# Antibody Fv variants against a DNA ligase adenylation domain protein

A tryptophan following two tyrosines near the end of a helix marked the binding site on the target, an NAD-dependent DNA ligase adenylation domain-containing protein from Gammaproteobacteria. All structures and binding outcomes here were computed, not measured.

Target sequence: MPNDAGSPVELIRRRRAQMLIHSYLYYWMGVTIVSDHQWQDWANELRDLQQQHPAPVGFYDEEFKDWTGDTGMHLPRDPWVMSKAQYIQRLFEMRN

Starting Fv: VH: QITLKESGPTLVKPTQTLTLTCTFSGFSLSTDDARVSWIRQPPGKALEWLASINVFDVKFYNPSLKSRLTVTKDTSKNQVVLTMTNMDPVDTATYYCARRKHFKIDYWGQGTLVTVSS VL: DIQMTQSPSSLSTSVGDRVTITCRASQDVSDILAWYQQKPGKAPKLLIYDATSLQSGVASRFSGSGSGTDFTFTISSLQPEDVATYFCQQLRYAHLTFGQGTKLEIK

The two are predicted to dock like this:
């Protein structure tokens, strides 16, 4: 692992971002880029990582403190989340 | 036990507005991770999705019909209401409401046939 | 819009035979695809979701496979009660779309 992408802290931050972005896409934009299986796998991995590494990571710590992996419906919809979701949808460009 | 039931007129004249109500039980559109969808089926033809509404009052519409459709909900009554303007004989169909949870539509109402004729 | 095209449009076969129905999406829908059974005068019944997952209470003779754009629905051994119309549906996009259906009959 030559970079931070494999560290527990970086993986937790990445999974939190994935939960935030893809939950917004699903609930608010009606577009699904990843399957339910993939979303659930990420959600479960995040739960397990946070149990192993409970220290704050500096990225949505309060919003994920009680994360169970059951649903993303209560995740925040702040300007960062909305902007990233819109960007990811544009890259996805499935409208042809 | 989850149930949905469609109610409203069974006969509508051309140009009139159709209003259908879906009354459901066993889940909540104020707290549950679900959508209620309206789907119609003309006699002998394929299913056509019309509109959906989720727990956050986000509404999704079939683009080809969007100008004619309005979907709303009343979570205190467990009801979702579809309004479709300017009805035409080609809109004759069985109208279903159904629950979508994640990536499946697992519960359907029995459907109500709406006939559009003079 | 994502067009869902089924093949064949109708099928007549014998009790005990293996039935195969295909569904092609005009764009990649990943595995976010469902299969339904509909009998005359009834609402559709969900059989398969996520392309391969069997819905609770559905007989094990029903199965699904595929991902992306090409999907297959199989009845391993046809039973008399399986006479119905079957259709696929994609749920990846907000504009949900259904296949036109395959009418299954017994010889």
């Amino acid at each position: 692992m030559p970079n931070d992408a494999g560290s527990p802290v970086e993986l937790i931050r990445r999974r939190r971002a994935q939960m935030l972005i893809h939950s917004y896409l699903y609930y608010w934009m009606g577009v699904t880029i990843v399957s339910d299986h993939q979303w659930q796998d990420w959600a479960n991995e995040l739960r397990d990582l946070q149990q192993q590494h409970p220290a704050p990571v500096g990225f949505y710590d309060e919003e994920f403190k009680d994360w169970t992996g059951d649903t993303g419906m209560h995740l925040p919809r702040d300007p960062w989340v909305m902007s990233k979701a819109q960007y990811i949808q544009r890259l996805f460009e499935m409208r042809n | 036990q989850i149930t949905l039931k469609e109610s409203g007129p069974t006969l509508v004249k051309p140009t009139q507005t159709l209003t259908l109500t879906c009354t459901f039980s066993g889940f909540s559109l104020s707290t549950d991770d679900a959508r209620v969808s309206w789907i119609r089926q003309p006699p002998g033809k394929a299913l056509e999705w019309l509109a959906s509404i989720n727990v956050f009052d986000v509404k999704f519409y079939n683009p080809s019909l969007k100008s004619r459709l309005t979907v709303t909900k009343d979570t205190s009554k467990n009801q979702v209401v579809l309004t479709m303007t300017n009805m035409d004989p080609v809109d004759t169909a069985t109208y279903y409401c159904a629950r979508r949870k994640h990536f499946k539509i697992d519960y359907w109402g029995q459907g109500t046939l709406v006939t559009v004729s003079s | 819009d994502i067009q869902m095209t089924q093949s064949p449009s109708s099928l007549s076969t014998s009790v005990g035979d293996r039935v195969t129905i295909t569904c092609r999406a005009s764009q990649d829908v990943s595995d976010i695809l469902a299969w339904y059974q509909q009998k005359p005068g009834k609402a559709p019944k969900l059989l398969i979701y996520d392309a391969t997952s069997l819905q609770s209470g559905v007989a094990s003779r029903f199965s699904g496979s595929g991902s992306g754009t090409d999907f297959t629905f199989t009845i391993s051994s046809l039973q008399p009660e399986d006479v119905a119309t079957y259709f696929c549906q994609q749920l990846r996009y907000a504009h949900l779309t259904f296949g036109q259906g395959t009418k299954l009959e017994i010889k």

HC and LC denote the binder's heavy and light chains, each numbered sequentially. Every step was built on and compared with the baseline, the best design so far, and only improvements were carried forward.

## Step 1: LC A94T

LC A94T was made in CDR-L3, and predicted binding stayed about the same. Threonine kept the backbone hydrogen bond with target G30 and replaced alanine's packing there with a second hydrogen bond, apparently an even trade.

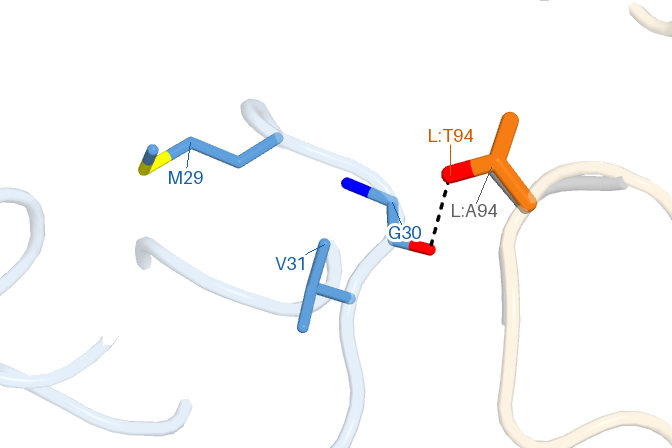
LC A94T beside target M29, G30 and V31, with the old side chain gray, the new one orange and target residues blue. Only one of the repeated predictions is pictured each time, with dashes for its possible hydrogen bonds; the text follows the consensus of the predictions, so the two can differ.

## Step 2: HC F56Y

Modeling suggested that, upon HC F56Y, the binder lost much of its affinity. This CDR-H2 phenylalanine had rested against target Y27, W28 and M73. The variant could not be placed reliably, so a poor fit between the hydroxyl and this hydrophobic patch remained an inference.

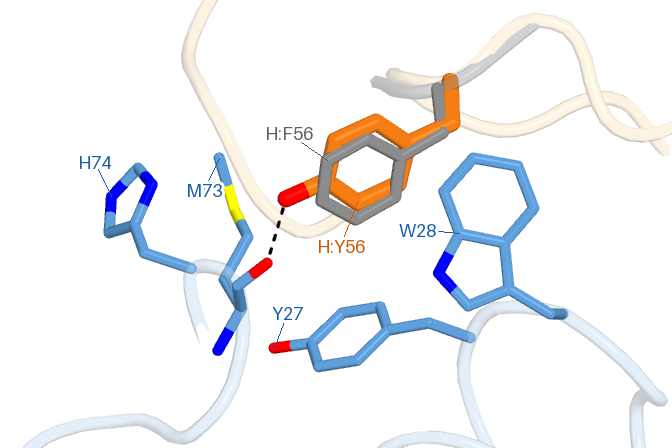
HC F56Y with target Y27, W28, M73 and H74.

## Step 3: HC D33R and HC F56Y

Introducing HC D33R with HC F56Y sharply decreased predicted affinity. In CDR-H1, HC D33 had hydrogen-bonded to target Y27 and T71. The new contacts were uncertain, and since the tyrosine was already costly alone, the charge reversal could not be judged.

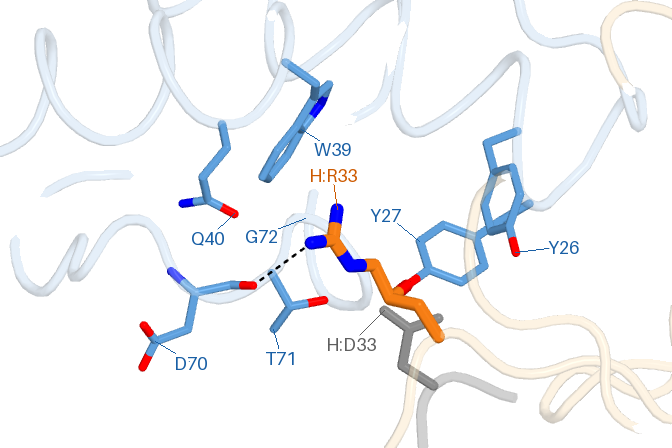
HC D33R among target residues including Y27, D70 and T71.

## Step 4: HC F56T

The computed verdict on HC F56T was that binding worsened. No dependable bound structure emerged, but a small, polar threonine probably covered target Y27, W28 and M73 less well than phenylalanine had.

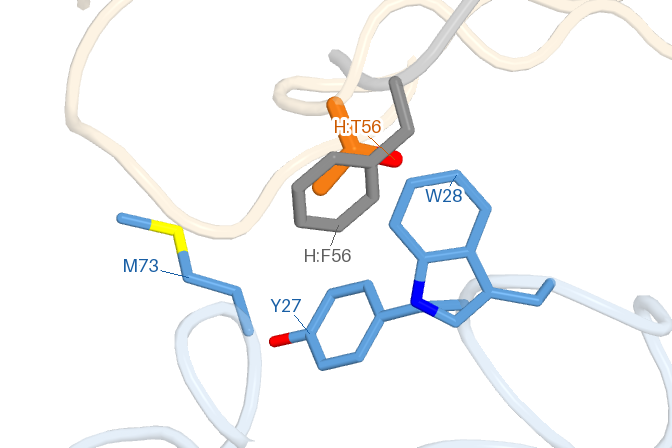
HC F56T with target Y27, W28 and M73.

## Step 5: HC F56T and LC R92A

Together, HC F56T and LC R92A were predicted to be affinity-reducing. The CDR-L3 arginine had hydrogen-bonded to the backbone of target T32 and I33 and lain against both, as well as target F92. The variant's binding mode was unclear, and HC F56T alone could have explained the decline.

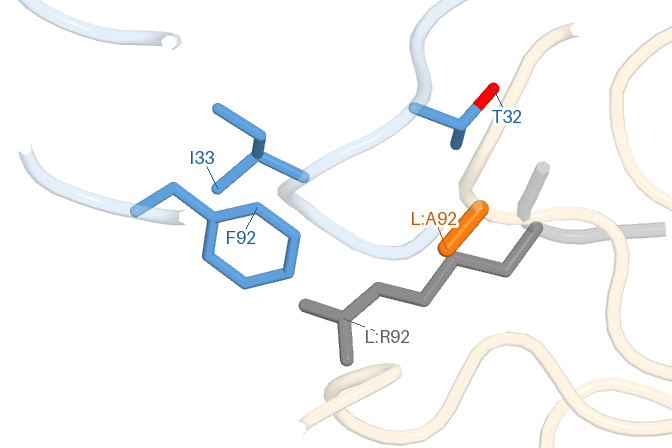
LC R92A near target T32, I33 and F92.

## Step 6: LC Y93F

LC Y93F was flagged as probably indistinguishable from the baseline in modeled binding. Either ring leaned on target F92 from CDR-L3, suggesting that the hydroxyl added little.

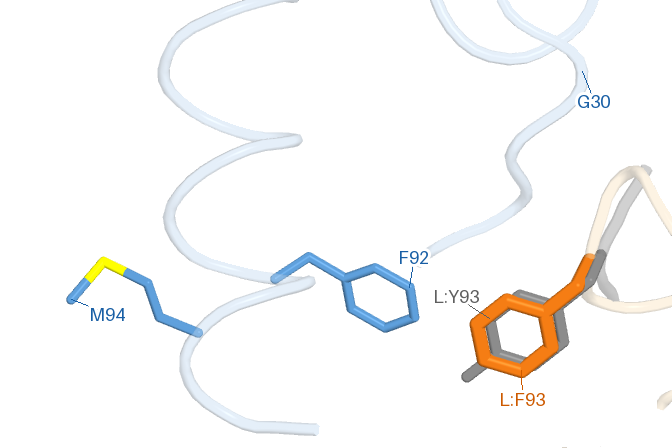
LC Y93F near target G30, F92 and M94.

## Step 7: HC H102R

HC H102R was made in CDR-H3, and the predicted outcome was a large improvement. Histidine had offered only a backbone hydrogen bond to target Y26. Arginine kept it and added a salt bridge with target D36, packing against W39 and a hydrogen bond to Q40. Its length and positive charge seemed well matched to an acid beside an aromatic ring.

Elsewhere, LC D31 and LC D50 gained hydrogen bonds to target S35 and the H37 backbone, respectively. This variant became the baseline.

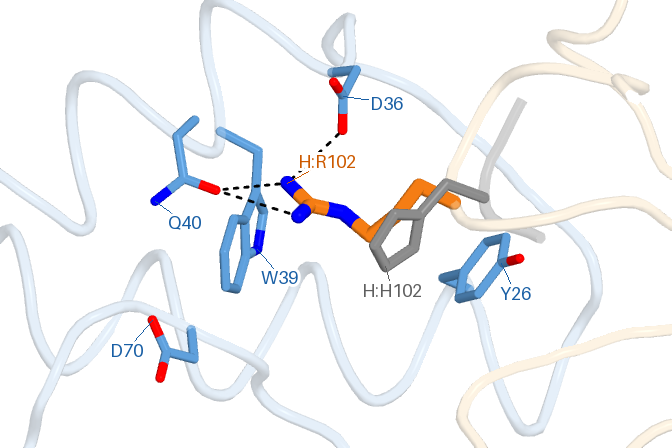
HC H102R with target Y26, D36, W39, Q40 and D70.

## Step 8: HC D32F and HC N54W

With HC D32F and HC N54W, modeling suggested a large loss of affinity. HC D32 had only grazed target M73, while HC N54 in CDR-H2 had hydrogen-bonded to the target Y27 backbone. Two bulky rings may have crowded the interface, but no trustworthy structure showed this, and neither mutation was tested alone.

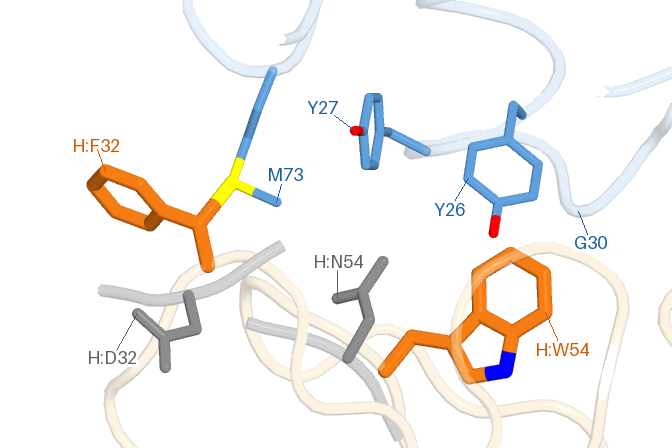
HC N54W and HC D32F near target Y26, Y27, G30 and M73.

## Step 9: HC K101H and LC R92A

Introducing HC K101H with LC R92A increased predicted affinity. The CDR-H3 lysine had made no lasting target contact, and histidine merely brushed target Y26. LC A92 kept the backbone hydrogen bond with target T32 but gave up arginine's contacts with target I33 and F92.

LC S30 now hydrogen-bonded to the target I33 backbone and LC D28 to target N96, while other bonds disappeared, including that between HC D33 and target T71. The light chain may have resettled around the smaller residue, but neither mutation could be credited alone. Both entered the baseline.

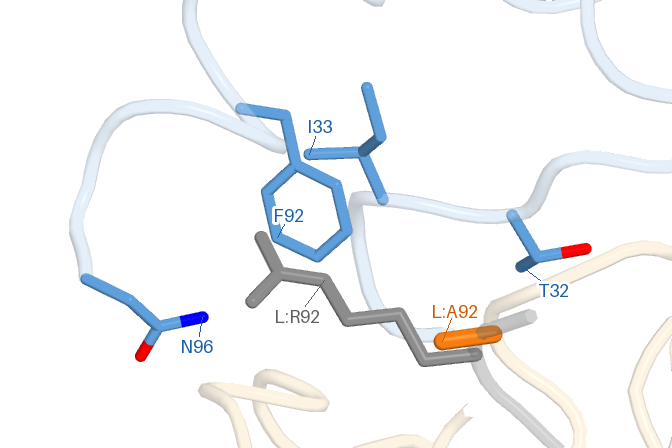
LC R92A with target T32, I33, F92 and N96.

## Step 10: HC R100N

For HC R100N, the computed verdict was weaker binding. The CDR-H3 arginine had hydrogen-bonded to target T32, whereas asparagine, probably too short, held no stable contact. Gains elsewhere, including the restored bond between HC D33 and target T71, apparently did not compensate.

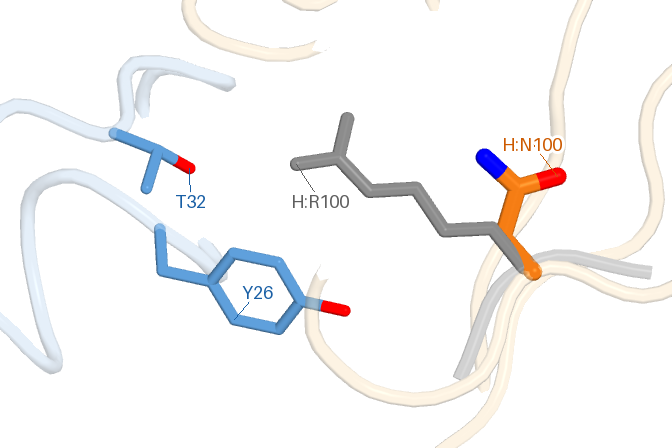
HC R100N near target Y26 and T32.

## Step 11: HC F60L

HC F60L was predicted to be affinity-reducing. The CDR-H2 ring had covered target W28, M29 and G30, but leucine only skimmed the last two. HC R35 and LC A94 also lost packing. Hydrophobicity without the ring's reach seemed insufficient.

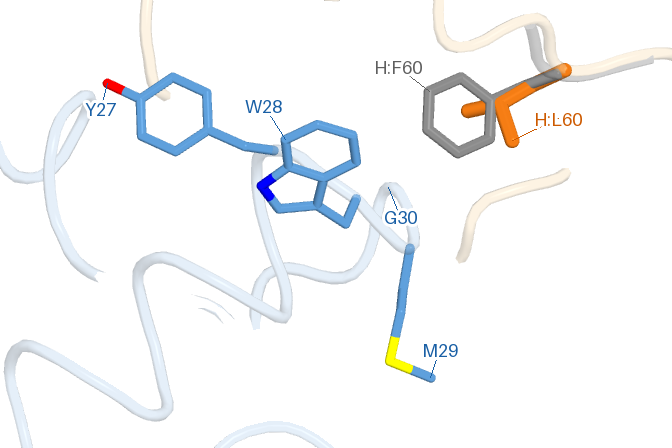
HC F60L with target Y27, W28, M29 and G30.

## Step 12: HC F103T

Modeling flagged HC F103T as probably tighter than the baseline. The CDR-H3 phenylalanine had touched target T32, S35, D36 and W39, while threonine met only D36. The smaller footprint did not explain the gain, although HC R102 now also packed against target D36, perhaps having more room. The mutation joined the baseline.

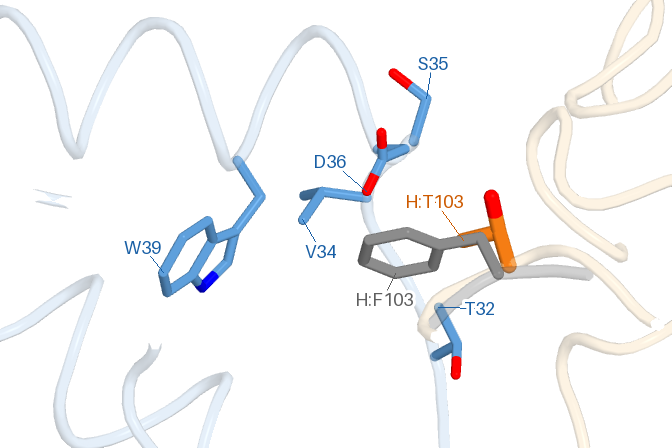
HC F103T with target T32, V34, S35, D36 and W39.

## Step 13: HC F56I

HC F56I was made, with essentially no change in predicted binding. Isoleucine kept contact with target Y27 and W28 but lost M73, while LC S30 gained packing against target I33. A nonpolar side chain apparently sufficed without a ring. The baseline kept phenylalanine.

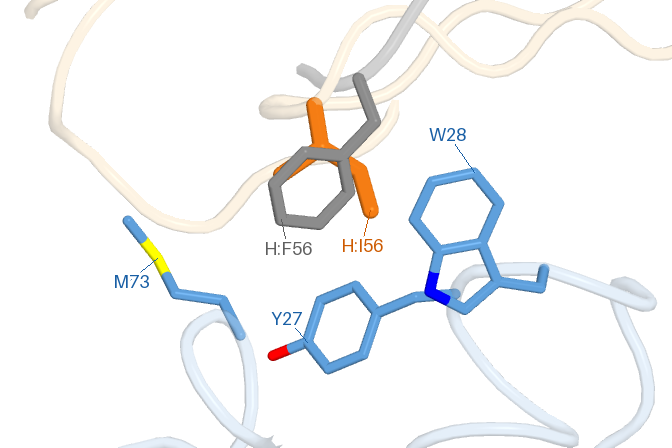
HC F56I with target Y27, W28 and M73.

## Step 14: HC D33V and HC R35Q

Upon HC D33V and HC R35Q in CDR-H1, modeled affinity fell steeply. Valine still lay against target Y27 but could not hydrogen-bond to it. Glutamine hardly reached target Y26, where arginine had both packed and bonded to the backbone. Either loss may have contributed.

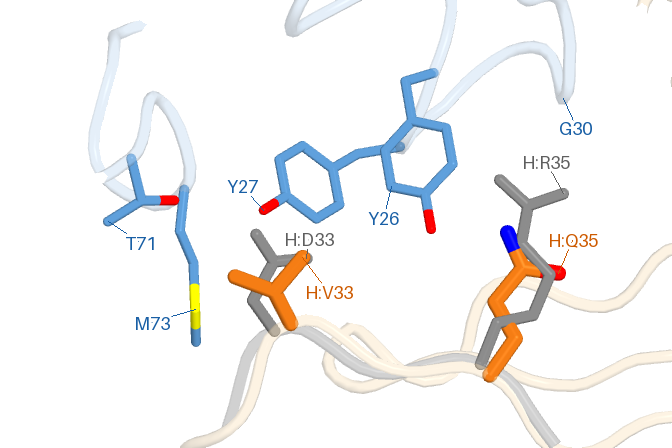
HC D33V and HC R35Q near target Y26, Y27, G30, T71 and M73.

## Step 15: HC F56T

Introducing HC F56T into the updated baseline greatly decreased predicted affinity. Threonine touched target Y27 and W28 and hydrogen-bonded to the Y27 backbone, but lost M73. HC F60, LC S30 and LC I32 also shed some packing. Because isoleucine had lost M73 harmlessly and tyrosine had fared badly, polarity seemed the likelier problem.

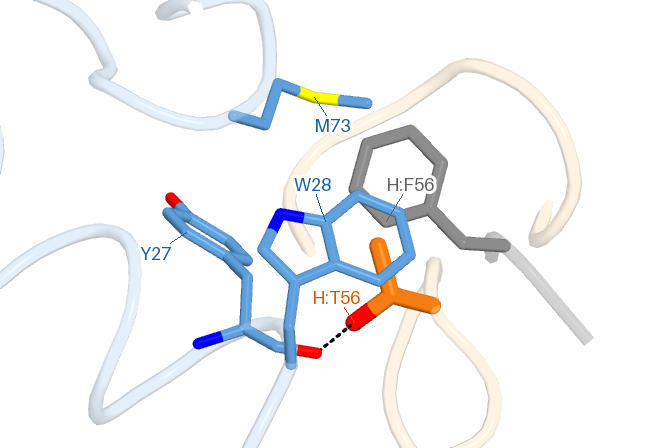
HC F56T beside target Y27, W28 and M73.

## Step 16: HC D33I

The verdict on HC D33I was a decline in computed binding. Isoleucine preserved the packing against target Y27 and M73 but lost the hydrogen bond to Y27, suggesting that aspartate's polar tip mattered.

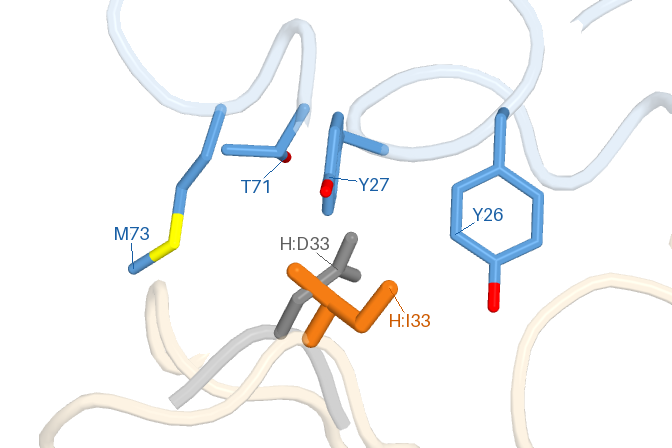
HC D33I with target Y26, Y27, T71 and M73.

## Step 17: HC R100I

The prediction classed HC R100I as affinity-reducing. Isoleucine lost the hydrogen bond to target T32 and only brushed Y26, while several packing contacts elsewhere vanished. With polar and nonpolar replacements both falling short, arginine's long reach as a hydrogen-bond donor looked important.

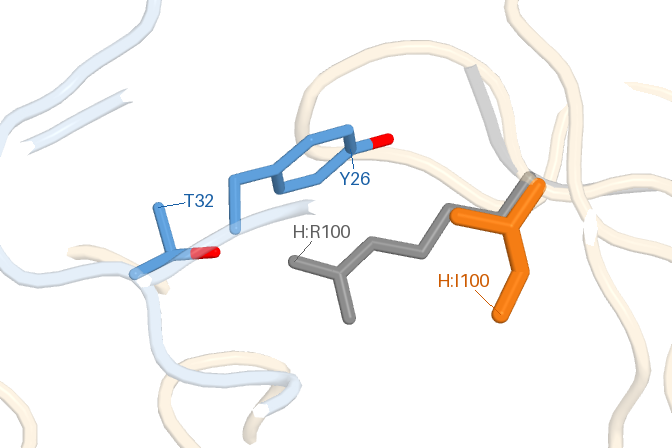
HC R100I near target Y26 and T32.

## Step 18: LC L91N

LC L91N was flagged as probably level with the baseline in predicted binding. Both side chains scarcely met target T32, which may explain the tolerance at this CDR-L3 position, even though HC R35 and LC A92 lost packing. Leucine was retained.

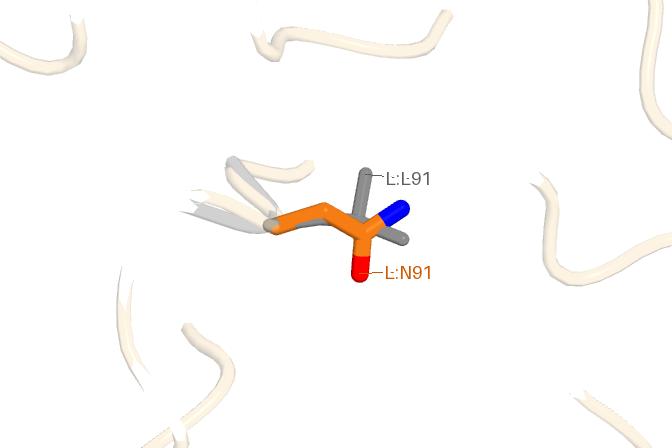
LC L91N, with no target residue near enough to be drawn.

## The final design and what the predictions favored

The best design, from step 12, carried HC K101H, HC H102R, HC F103T and LC R92A. Its predicted binding was far better than the start's, and its interface was modeled with confidence.

Final Fv: VH: QITLKESGPTLVKPTQTLTLTCTFSGFSLSTDDARVSWIRQPPGKALEWLASINVFDVKFYNPSLKSRLTVTKDTSKNQVVLTMTNMDPVDTATYYCARRHRTKIDYWGQGTLVTVSS VL: DIQMTQSPSSLSTSVGDRVTITCRASQDVSDILAWYQQKPGKAPKLLIYDATSLQSGVASRFSGSGSGTDFTFTISSLQPEDVATYFCQQLAYAHLTFGQGTKLEIK

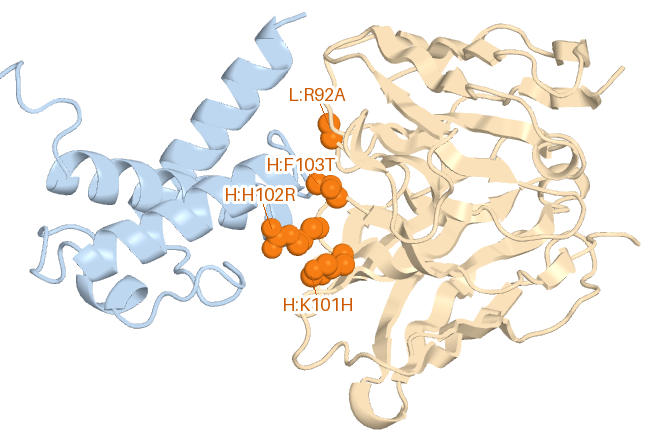
The final complex, with the target pale blue, the binder pale orange and side chains that differ from the start as orange spheres.

In CDR-H3, the predictions favored arginine at HC 102 facing target D36, W39 and Q40, threonine over phenylalanine at HC 103, and arginine at HC 100 reaching target T32. Around target W28, they favored nonpolar cover: phenylalanine or isoleucine at HC 56, and phenylalanine at HC 60. Target Y26 and Y27 appeared best served by hydrogen bonds from HC D33, R35 and N54, though the last two were only changed in pairs with other mutations.

CDR-L3 held target G30 and T32 through backbone hydrogen bonds and tolerated the mutations tried at LC 91, 93 and 94. Alanine at LC 92 was favored as a pair with histidine at HC 101.

The predictions argued against hydroxyl-bearing side chains at HC 56, shorter ones at HC 60 or 100, a nonpolar one at HC 33, and bulky aromatics placed together at HC 32 and 54.